# Nanobody mutants against a YdbC family protein

Target, a YdbC family protein from Bacillota: MPHTEKQNNDFKFEIVEKIGVLSTDGKGWRKEINLISFNGKTPLIDIRTWSPENRLGKGVTLNETAFNNLIQIIKNKY

Starting nanobody, numbered sequentially along the chain: EVQLVESGGGVVQPGGSLRLSCAASGSISGILFMAWYRQAPGKQRELVALITPSGRTLSADSVKGRFTISRVNAKDTVYLQMNSLRPEDTALYYCYMYRFAGDKLRAYWGQGTLVTVSS

Co-folded model of the target and the binder:
């Protein structure tokens, strides 16, 4: 059985690659950047929070264009 | 710069096997994963299987237990072993690589190799 991390019923996700921890709060919640496949789809860069028990929290998924634009926007402003 | 070249497609009877190969050229770093996609006539391109540099794999439910993706260590070649082939596996199969090229994400596609499963 693959290491699929489920938060509920039929929803599936797979952390394909752990990239990094951005922050950890006082309750042990981590904000992470990872490569995640949701429902068997193409893995994308994903920035979201995770509970201390590794339950999926709120976040955003960035496709190639959005990630590259994020980097370009920051570089161009600063 | 990365170029992907697939080979190994052909015509096979139901229940048969094929092994697809994808050779990657160029100086390759920053790989997030390599994969095989397929596109049947009139359908959307879909992910078949992927493999990461650490060797982690994922496969579509439709091919689990029949297709195996693998990568030769230290070589830029990815394979898709396809067993127990069915007519619905007939498609153009594409090699894919997702990588960081510097600070930019880049997706690379091969030209595709045709697999036909028919009596």

Every structure and every effect on binding described here comes from computation rather than experiment.

## p.Phe33Asn + p.Leu58Ile + p.Lys104Pro

In the starting nanobody, Phe33 (CDR1) rests against the target's Leu35 and Pro43, Leu58 (CDR2) against its Glu14, and Lys104 (CDR3) against its Asn68. The predicted effect is strongly negative, and the parent stays. No reliable bound arrangement emerges. Asparagine may be too polar for the Leu35 patch, or proline may distort CDR3.

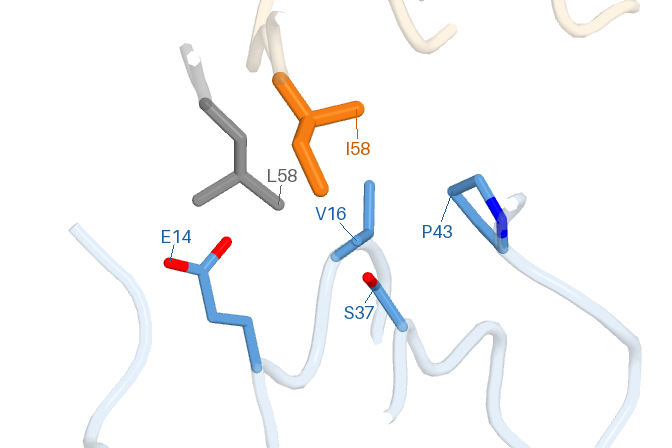
The p.Leu58Ile swap near target Glu14, Val16, Ser37 and Pro43, with the old side chain gray, the new one orange and target residues blue. These views use one predicted model apiece and draw its polar contacts as dashes; the discussion ignores those that don't recur across predictions.

## p.Tyr98Glu + p.Leu105Val

Both positions are in CDR3 and touch the target's helical Glu64. Leu105 also meets target Phe67 and hydrogen-bonds to Asn68 through its backbone. This pair is predicted to diminish binding and is dropped. Val105 keeps those contacts, whereas Glu98 leaves Glu64 and only grazes target Pro43. Repulsion between the glutamates is plausible, though the shorter valine may also contribute.

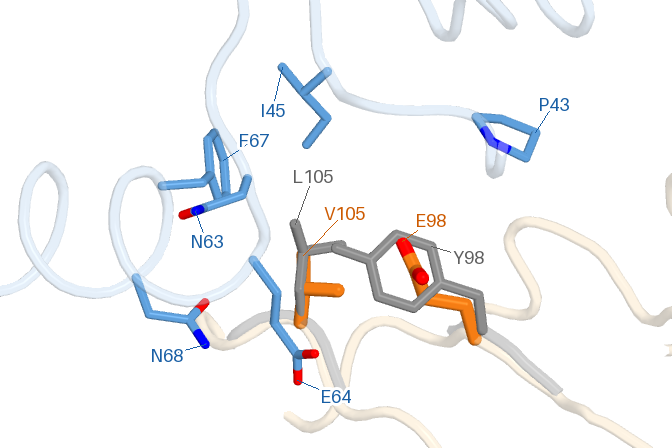
The p.Tyr98Glu and p.Leu105Val swaps with target Pro43, Glu64, Phe67 and Asn68.

## p.Leu58Gly

The nanobody's Leu58 leans on Glu14 in a target strand. Predicted binding hardly changes, so the parent is retained. Glycine makes no lasting contact with the target, which suggests that the leucine contributes little.

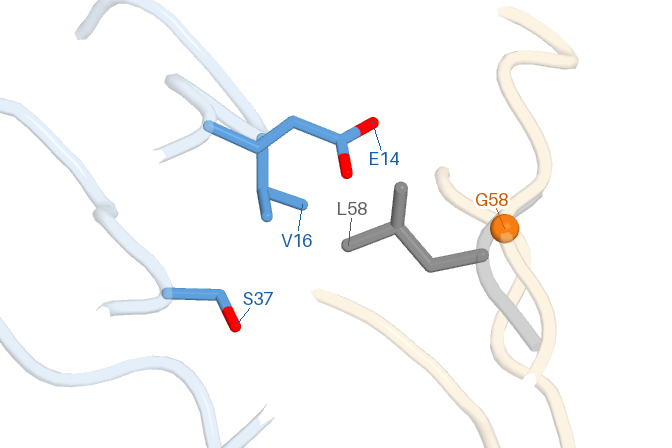
The p.Leu58Gly swap near target Glu14, Val16 and Ser37.

## p.Arg56Lys + p.Lys104Tyr

Arg56 in CDR2 forms a salt bridge with target Glu14, hydrogen-bonds to the Ile15 backbone and touches Val16. The nanobody's Lys104 lies against target Asn68. The predicted effect is positive, and this mutant becomes the parent. Lys56 preserves the arginine's interactions and also lies along Glu14. Tyr104 spreads across target Asn68, Ile71 and Gln72, hydrogen-bonding to Gln72. A ring with a polar tip seems well suited to this partly hydrophobic helix face, but neither swap is tested alone.

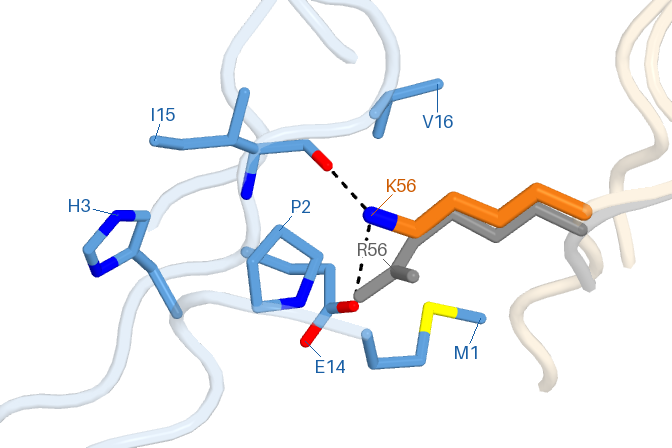
The p.Arg56Lys swap with target Glu14, Ile15 and Val16.

## p.Phe100Leu

Phe100 in CDR3 sits against the target's helical Phe67. The swap is predicted to diminish binding and is not kept. Leu100 only brushes Phe67. The nanobody's Leu105 loses target Glu64, while its Leu32 gains target Leu35. Hydrophobicity alone appears insufficient here, and the reach and flat face of the ring probably matter.

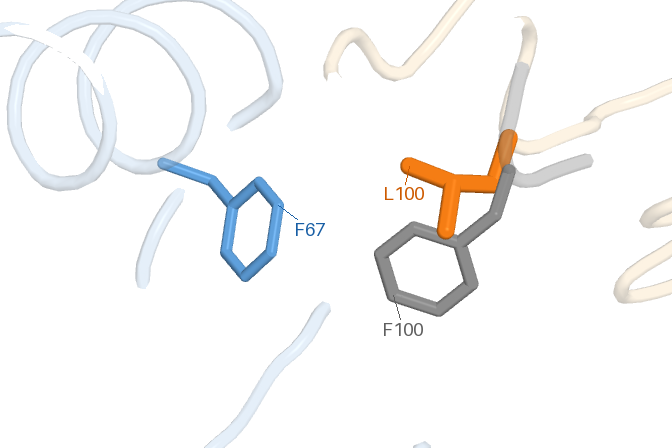
The p.Phe100Leu swap beside target Phe67.

## p.Asp103Gln + p.Arg106Pro

Within CDR3, Asp103 forms a salt bridge with target Lys75, and Arg106 skims target Glu64 and Asn68. Predicted binding falls sharply, leaving the parent in place. The complex cannot be modelled with confidence. Glutamine removes the charge that pairs with Lys75, and proline constrains the backbone next to the nanobody's Leu105. Either could be responsible.

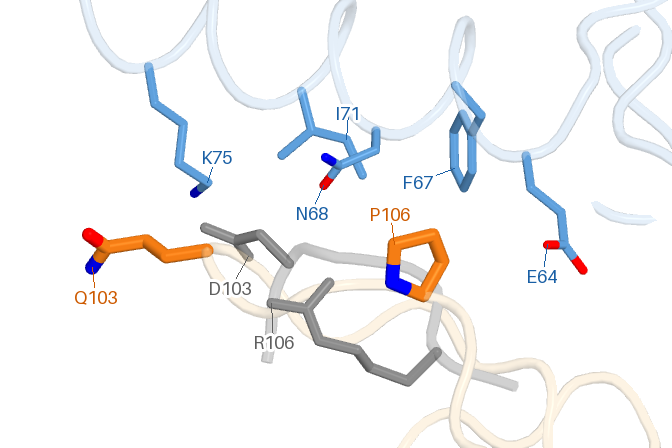
The p.Asp103Gln and p.Arg106Pro swaps with target Glu64, Asn68 and Lys75.

## p.Leu50Phe + p.Tyr98His + p.Tyr104Arg

Leu50 in CDR2 contacts target Val16 and Pro43. In CDR3, Tyr98 touches target Glu64, and Tyr104 covers Asn68, Ile71 and Gln72. Together the swaps have a large negative predicted effect and are discarded. Phe50 additionally reaches target Ser37, but His98 and Arg104 retain only glancing contacts with Glu64 and Asn68, respectively. The nanobody's Phe33 loses target Leu35, and new contacts appear along the target's Gly40 to Thr42 loop. The binder seems to shift toward that loop at the expense of the helix.

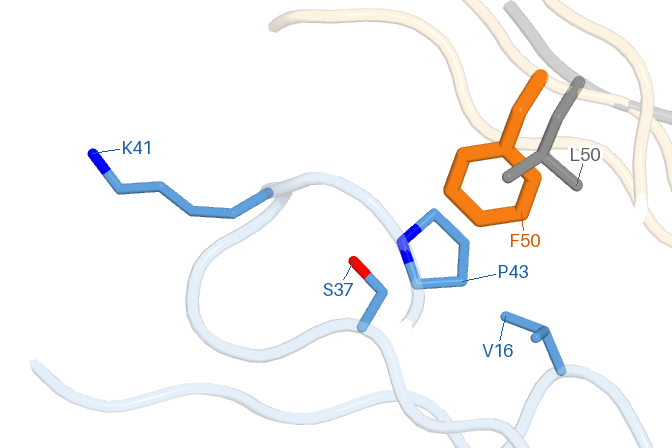
The p.Leu50Phe swap with target Val16, Ser37, Lys41 and Pro43.

## p.Phe33Met + p.Arg106Asn

The nanobody's Phe33 covers target Leu35 and Pro43, while its Arg106 is only loosely engaged with Glu64 and Asn68. The predicted effect is neutral, and the parent stands. Met33 keeps both partners, and Asn106 grazes Glu64. Small shifts add packing elsewhere but bring the nanobody's Lys64 near the like-charged target Lys12. A flexible hydrophobic side chain can apparently replace the ring at position 33.

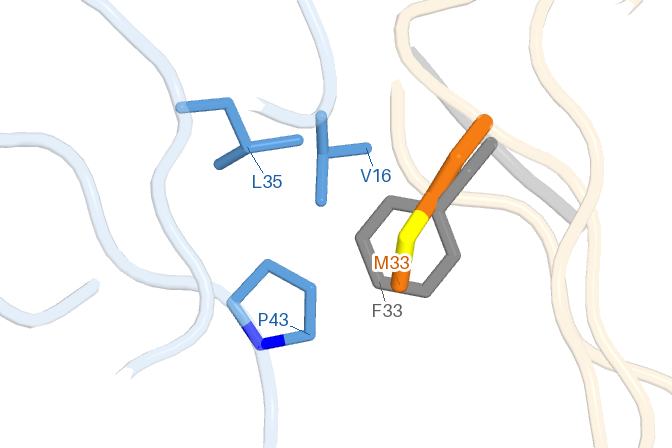
The p.Phe33Met swap with target Val16, Leu35 and Pro43.

## p.Phe33Trp + p.Thr57Gln + p.Tyr104Val

The nanobody's Phe33 meets target Leu35 and Pro43, and its Tyr104 spans Asn68, Ile71 and Gln72. Thr57 in CDR2 has no regular partner on the target. This mutant is predicted to diminish binding severely and is set aside. Its placement on the target is uncertain. Tryptophan may crowd the Leu35 patch, and valine lacks the tyrosine's reach and hydroxyl.

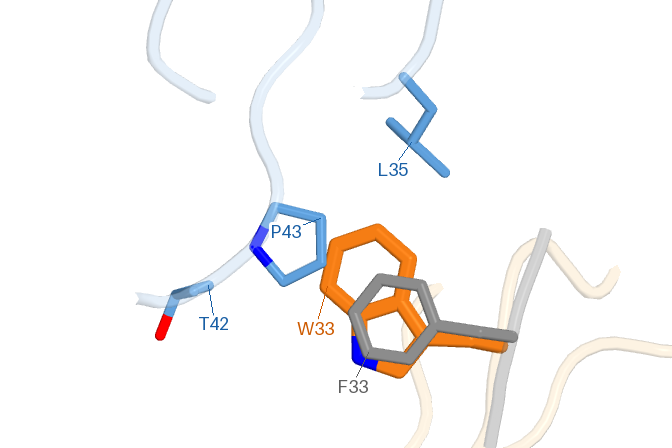
The p.Phe33Trp swap with target Leu35, Thr42 and Pro43.

## p.Ala107Ser

Ala107 in CDR3 hydrogen-bonds to target Glu64 through its backbone. Serine is predicted to boost binding, making this mutant the parent. The bond to Glu64 now comes from the side chain. A hydroxyl is a good donor for a carboxylate, and it probably fits here because it adds so little bulk.

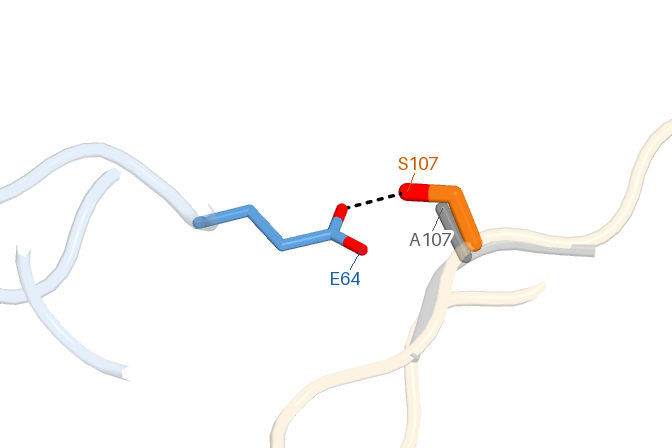
The p.Ala107Ser swap beside target Glu64.

## p.Lys56Arg + p.Leu105Phe

The parent's Lys56 touches target Val16 and forms a salt bridge with Glu14. Its Leu105 nestles among target Ile45, Glu64 and Phe67, with a backbone bond to Asn68. The predicted effect is heavily negative, so neither swap is kept. Arg56 bonds to the target's Ile15 backbone but loses the salt bridge, and Phe105 trades Glu64 for Ile71. The nanobody's Phe100 and Tyr104 lose target Phe67 and Ile71, respectively. Since Arg56 made the salt bridge in the starting design, a bulky Phe105 displacing its neighbors is the likelier cause.

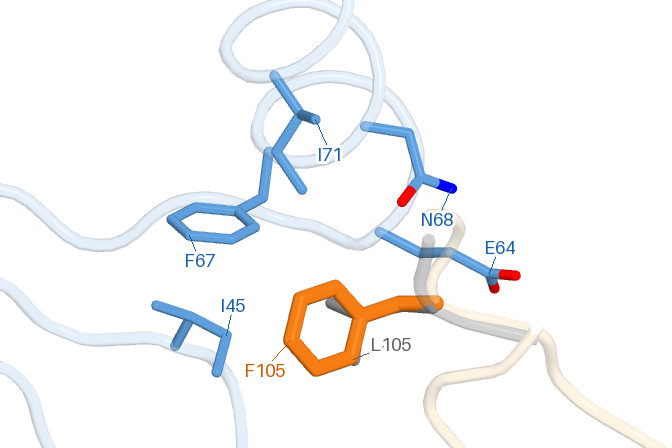
The p.Leu105Phe swap among target Ile45, Glu64, Phe67, Asn68 and Ile71.

## p.Phe33Arg + p.Leu105Met

The nanobody's Phe33 lies over target Leu35 and Pro43, and its Leu105 against Ile45, Glu64 and Phe67. A steep drop in binding is predicted, and the parent remains. No dependable complex is obtained. Placing a charge on the hydrophobic Leu35 patch is probably costly, although methionine's share cannot be separated.

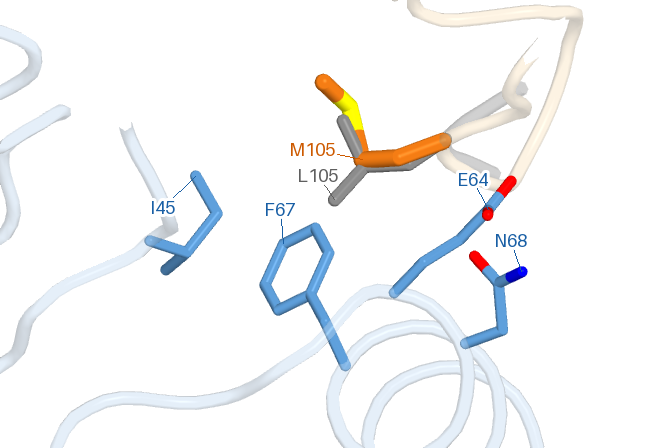
The p.Leu105Met swap with target Ile45, Glu64, Phe67 and Asn68.

## p.Leu50Ile + p.Leu105Tyr

The nanobody's Leu50 bridges target Val16 and Pro43, while its Leu105 occupies the site beside Ile45, Glu64 and Phe67. These swaps are predicted to diminish binding greatly and are dropped. Ile50 loses Val16, and Tyr105 gives up Ile45 and Glu64 for Ile71. As with Phe105, the neighboring Phe100 and Tyr104 lose their hydrophobic partners. The repeated pattern suggests that a ring at position 105 crowds CDR3.

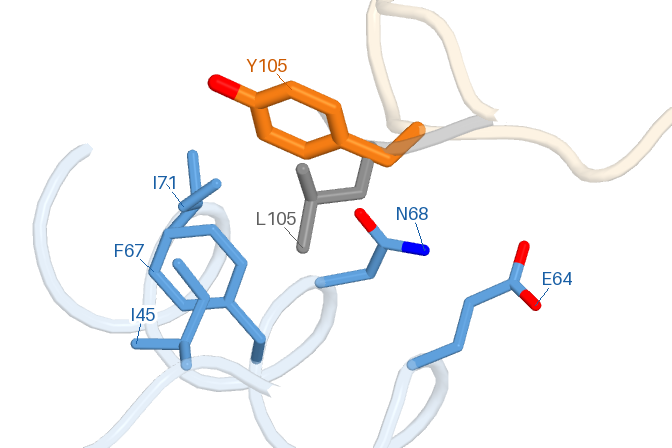
The p.Leu105Tyr swap among target Ile45, Glu64, Phe67, Asn68 and Ile71.

## p.Arg106Ser

Arg106 in CDR3 makes only faint contact with target Glu64 and Asn68. Predicted binding is essentially unchanged, and the parent is kept. Ser106 still brushes Glu64, and the nanobody's Leu32 gains target Leu35. As the earlier asparagine also suggests, the positive charge here seems dispensable.

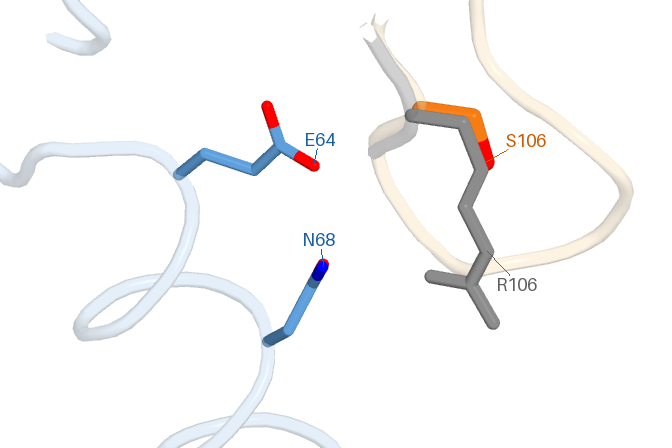
The p.Arg106Ser swap near target Glu64 and Asn68.

## p.Phe33Tyr + p.Thr52Ser + p.Pro53Ile

The nanobody's Phe33 contacts target Leu35 and Pro43. In CDR2, Thr52 skims target Val16 and Glu17, and Pro53 has no consistent partner. The predicted effect is positive, and all three swaps enter the parent. Tyr33 adds Val16 to its contacts. Ser52 touches Val16 and hydrogen-bonds to its backbone and to Glu17. Ile53 lies against Glu17, and the nanobody's unchanged Ser54 now bonds to that glutamate too. Removing the proline and the threonine methyl may let CDR2 settle onto the strand, but no single swap can be credited.

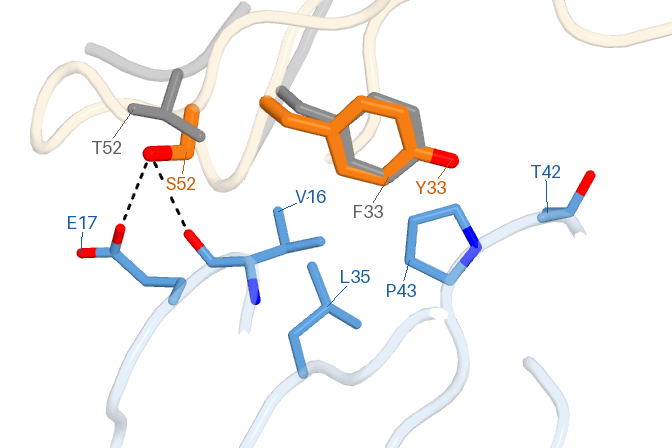
The p.Phe33Tyr and p.Thr52Ser swaps with target Val16, Glu17, Leu35 and Pro43.

## p.Tyr104Glu + p.Leu105Val

The nanobody's Tyr104 covers target Asn68, Ile71 and Gln72, and its Leu105 meets Ile45, Glu64 and Phe67. Here the predicted effect is negative, and the parent is retained. Glu104 keeps Asn68 and the bond to Gln72 but loses Ile71. Val105 no longer reaches Ile45, and the nanobody's Tyr33 slips off target Val16. Reduced hydrophobic contact probably explains the decline.

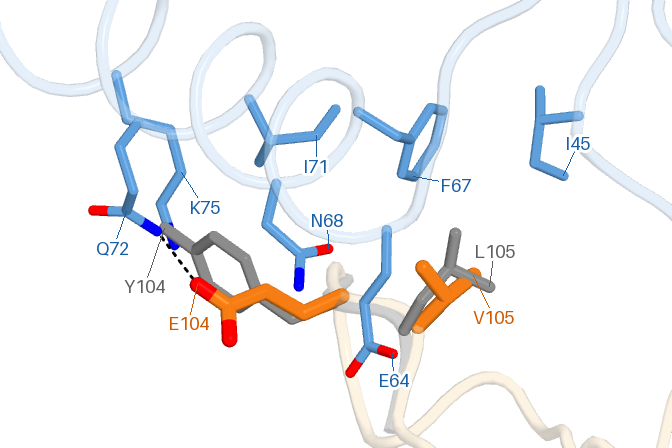
The p.Tyr104Glu and p.Leu105Val swaps with target Ile45, Phe67, Asn68, Ile71 and Gln72.

## The best design and what the target wants

The best design carries p.Phe33Tyr + p.Thr52Ser + p.Pro53Ile + p.Arg56Lys + p.Lys104Tyr + p.Ala107Ser. It is predicted to bind far better than the starting nanobody, with a confidently modelled interface.

Final sequence: EVQLVESGGGVVQPGGSLRLSCAASGSISGILYMAWYRQAPGKQRELVALISISGKTLSADSVKGRFTISRVNAKDTVYLQMNSLRPEDTALYYCYMYRFAGDYLRSYWGQGTLVTVSS

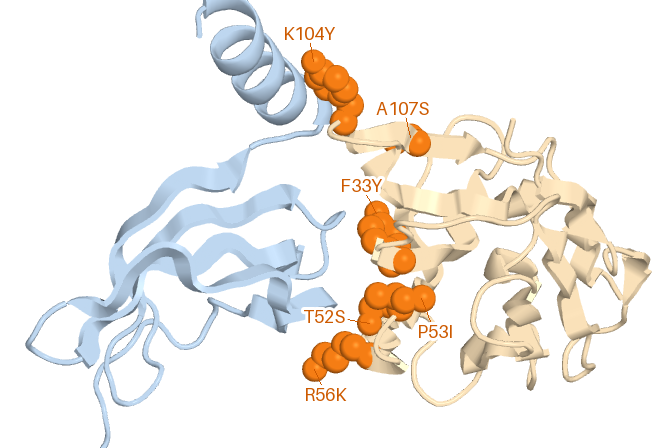
The final complex, with the target pale blue, the nanobody pale orange and side chains that differ from the start as orange spheres.

On the target's helical face, the predictions favor a CDR3 with Phe100 against Phe67, Tyr104 across Asn68, Ile71 and Gln72, and a medium-sized Leu105 reaching Ile45. The nanobody's Tyr98 and Ser107 engage target Glu64, and its Asp103 pairs with Lys75.

Over target Val16, Leu35 and Pro43, they favor leucine at nanobody position 50 and a largely hydrophobic residue at 33, with tyrosine in the best design. Target Glu17 suits small hydrogen-bond donors at 52 and 54, flanking Ile53, and target Glu14 suits a positive charge at 56. The framework's Tyr37 keeps its hydrogen bond to target Thr42. Nanobody positions 58 and 106 tolerate smaller residues.

The clearest swap to avoid is leucine for the ring at 100. On less direct evidence from combined swaps, the predictions also disfavor rings or valine at 105, replacing the tyrosines at 98 and 104, proline at 104 or 106, and strongly polar or oversized residues at 33.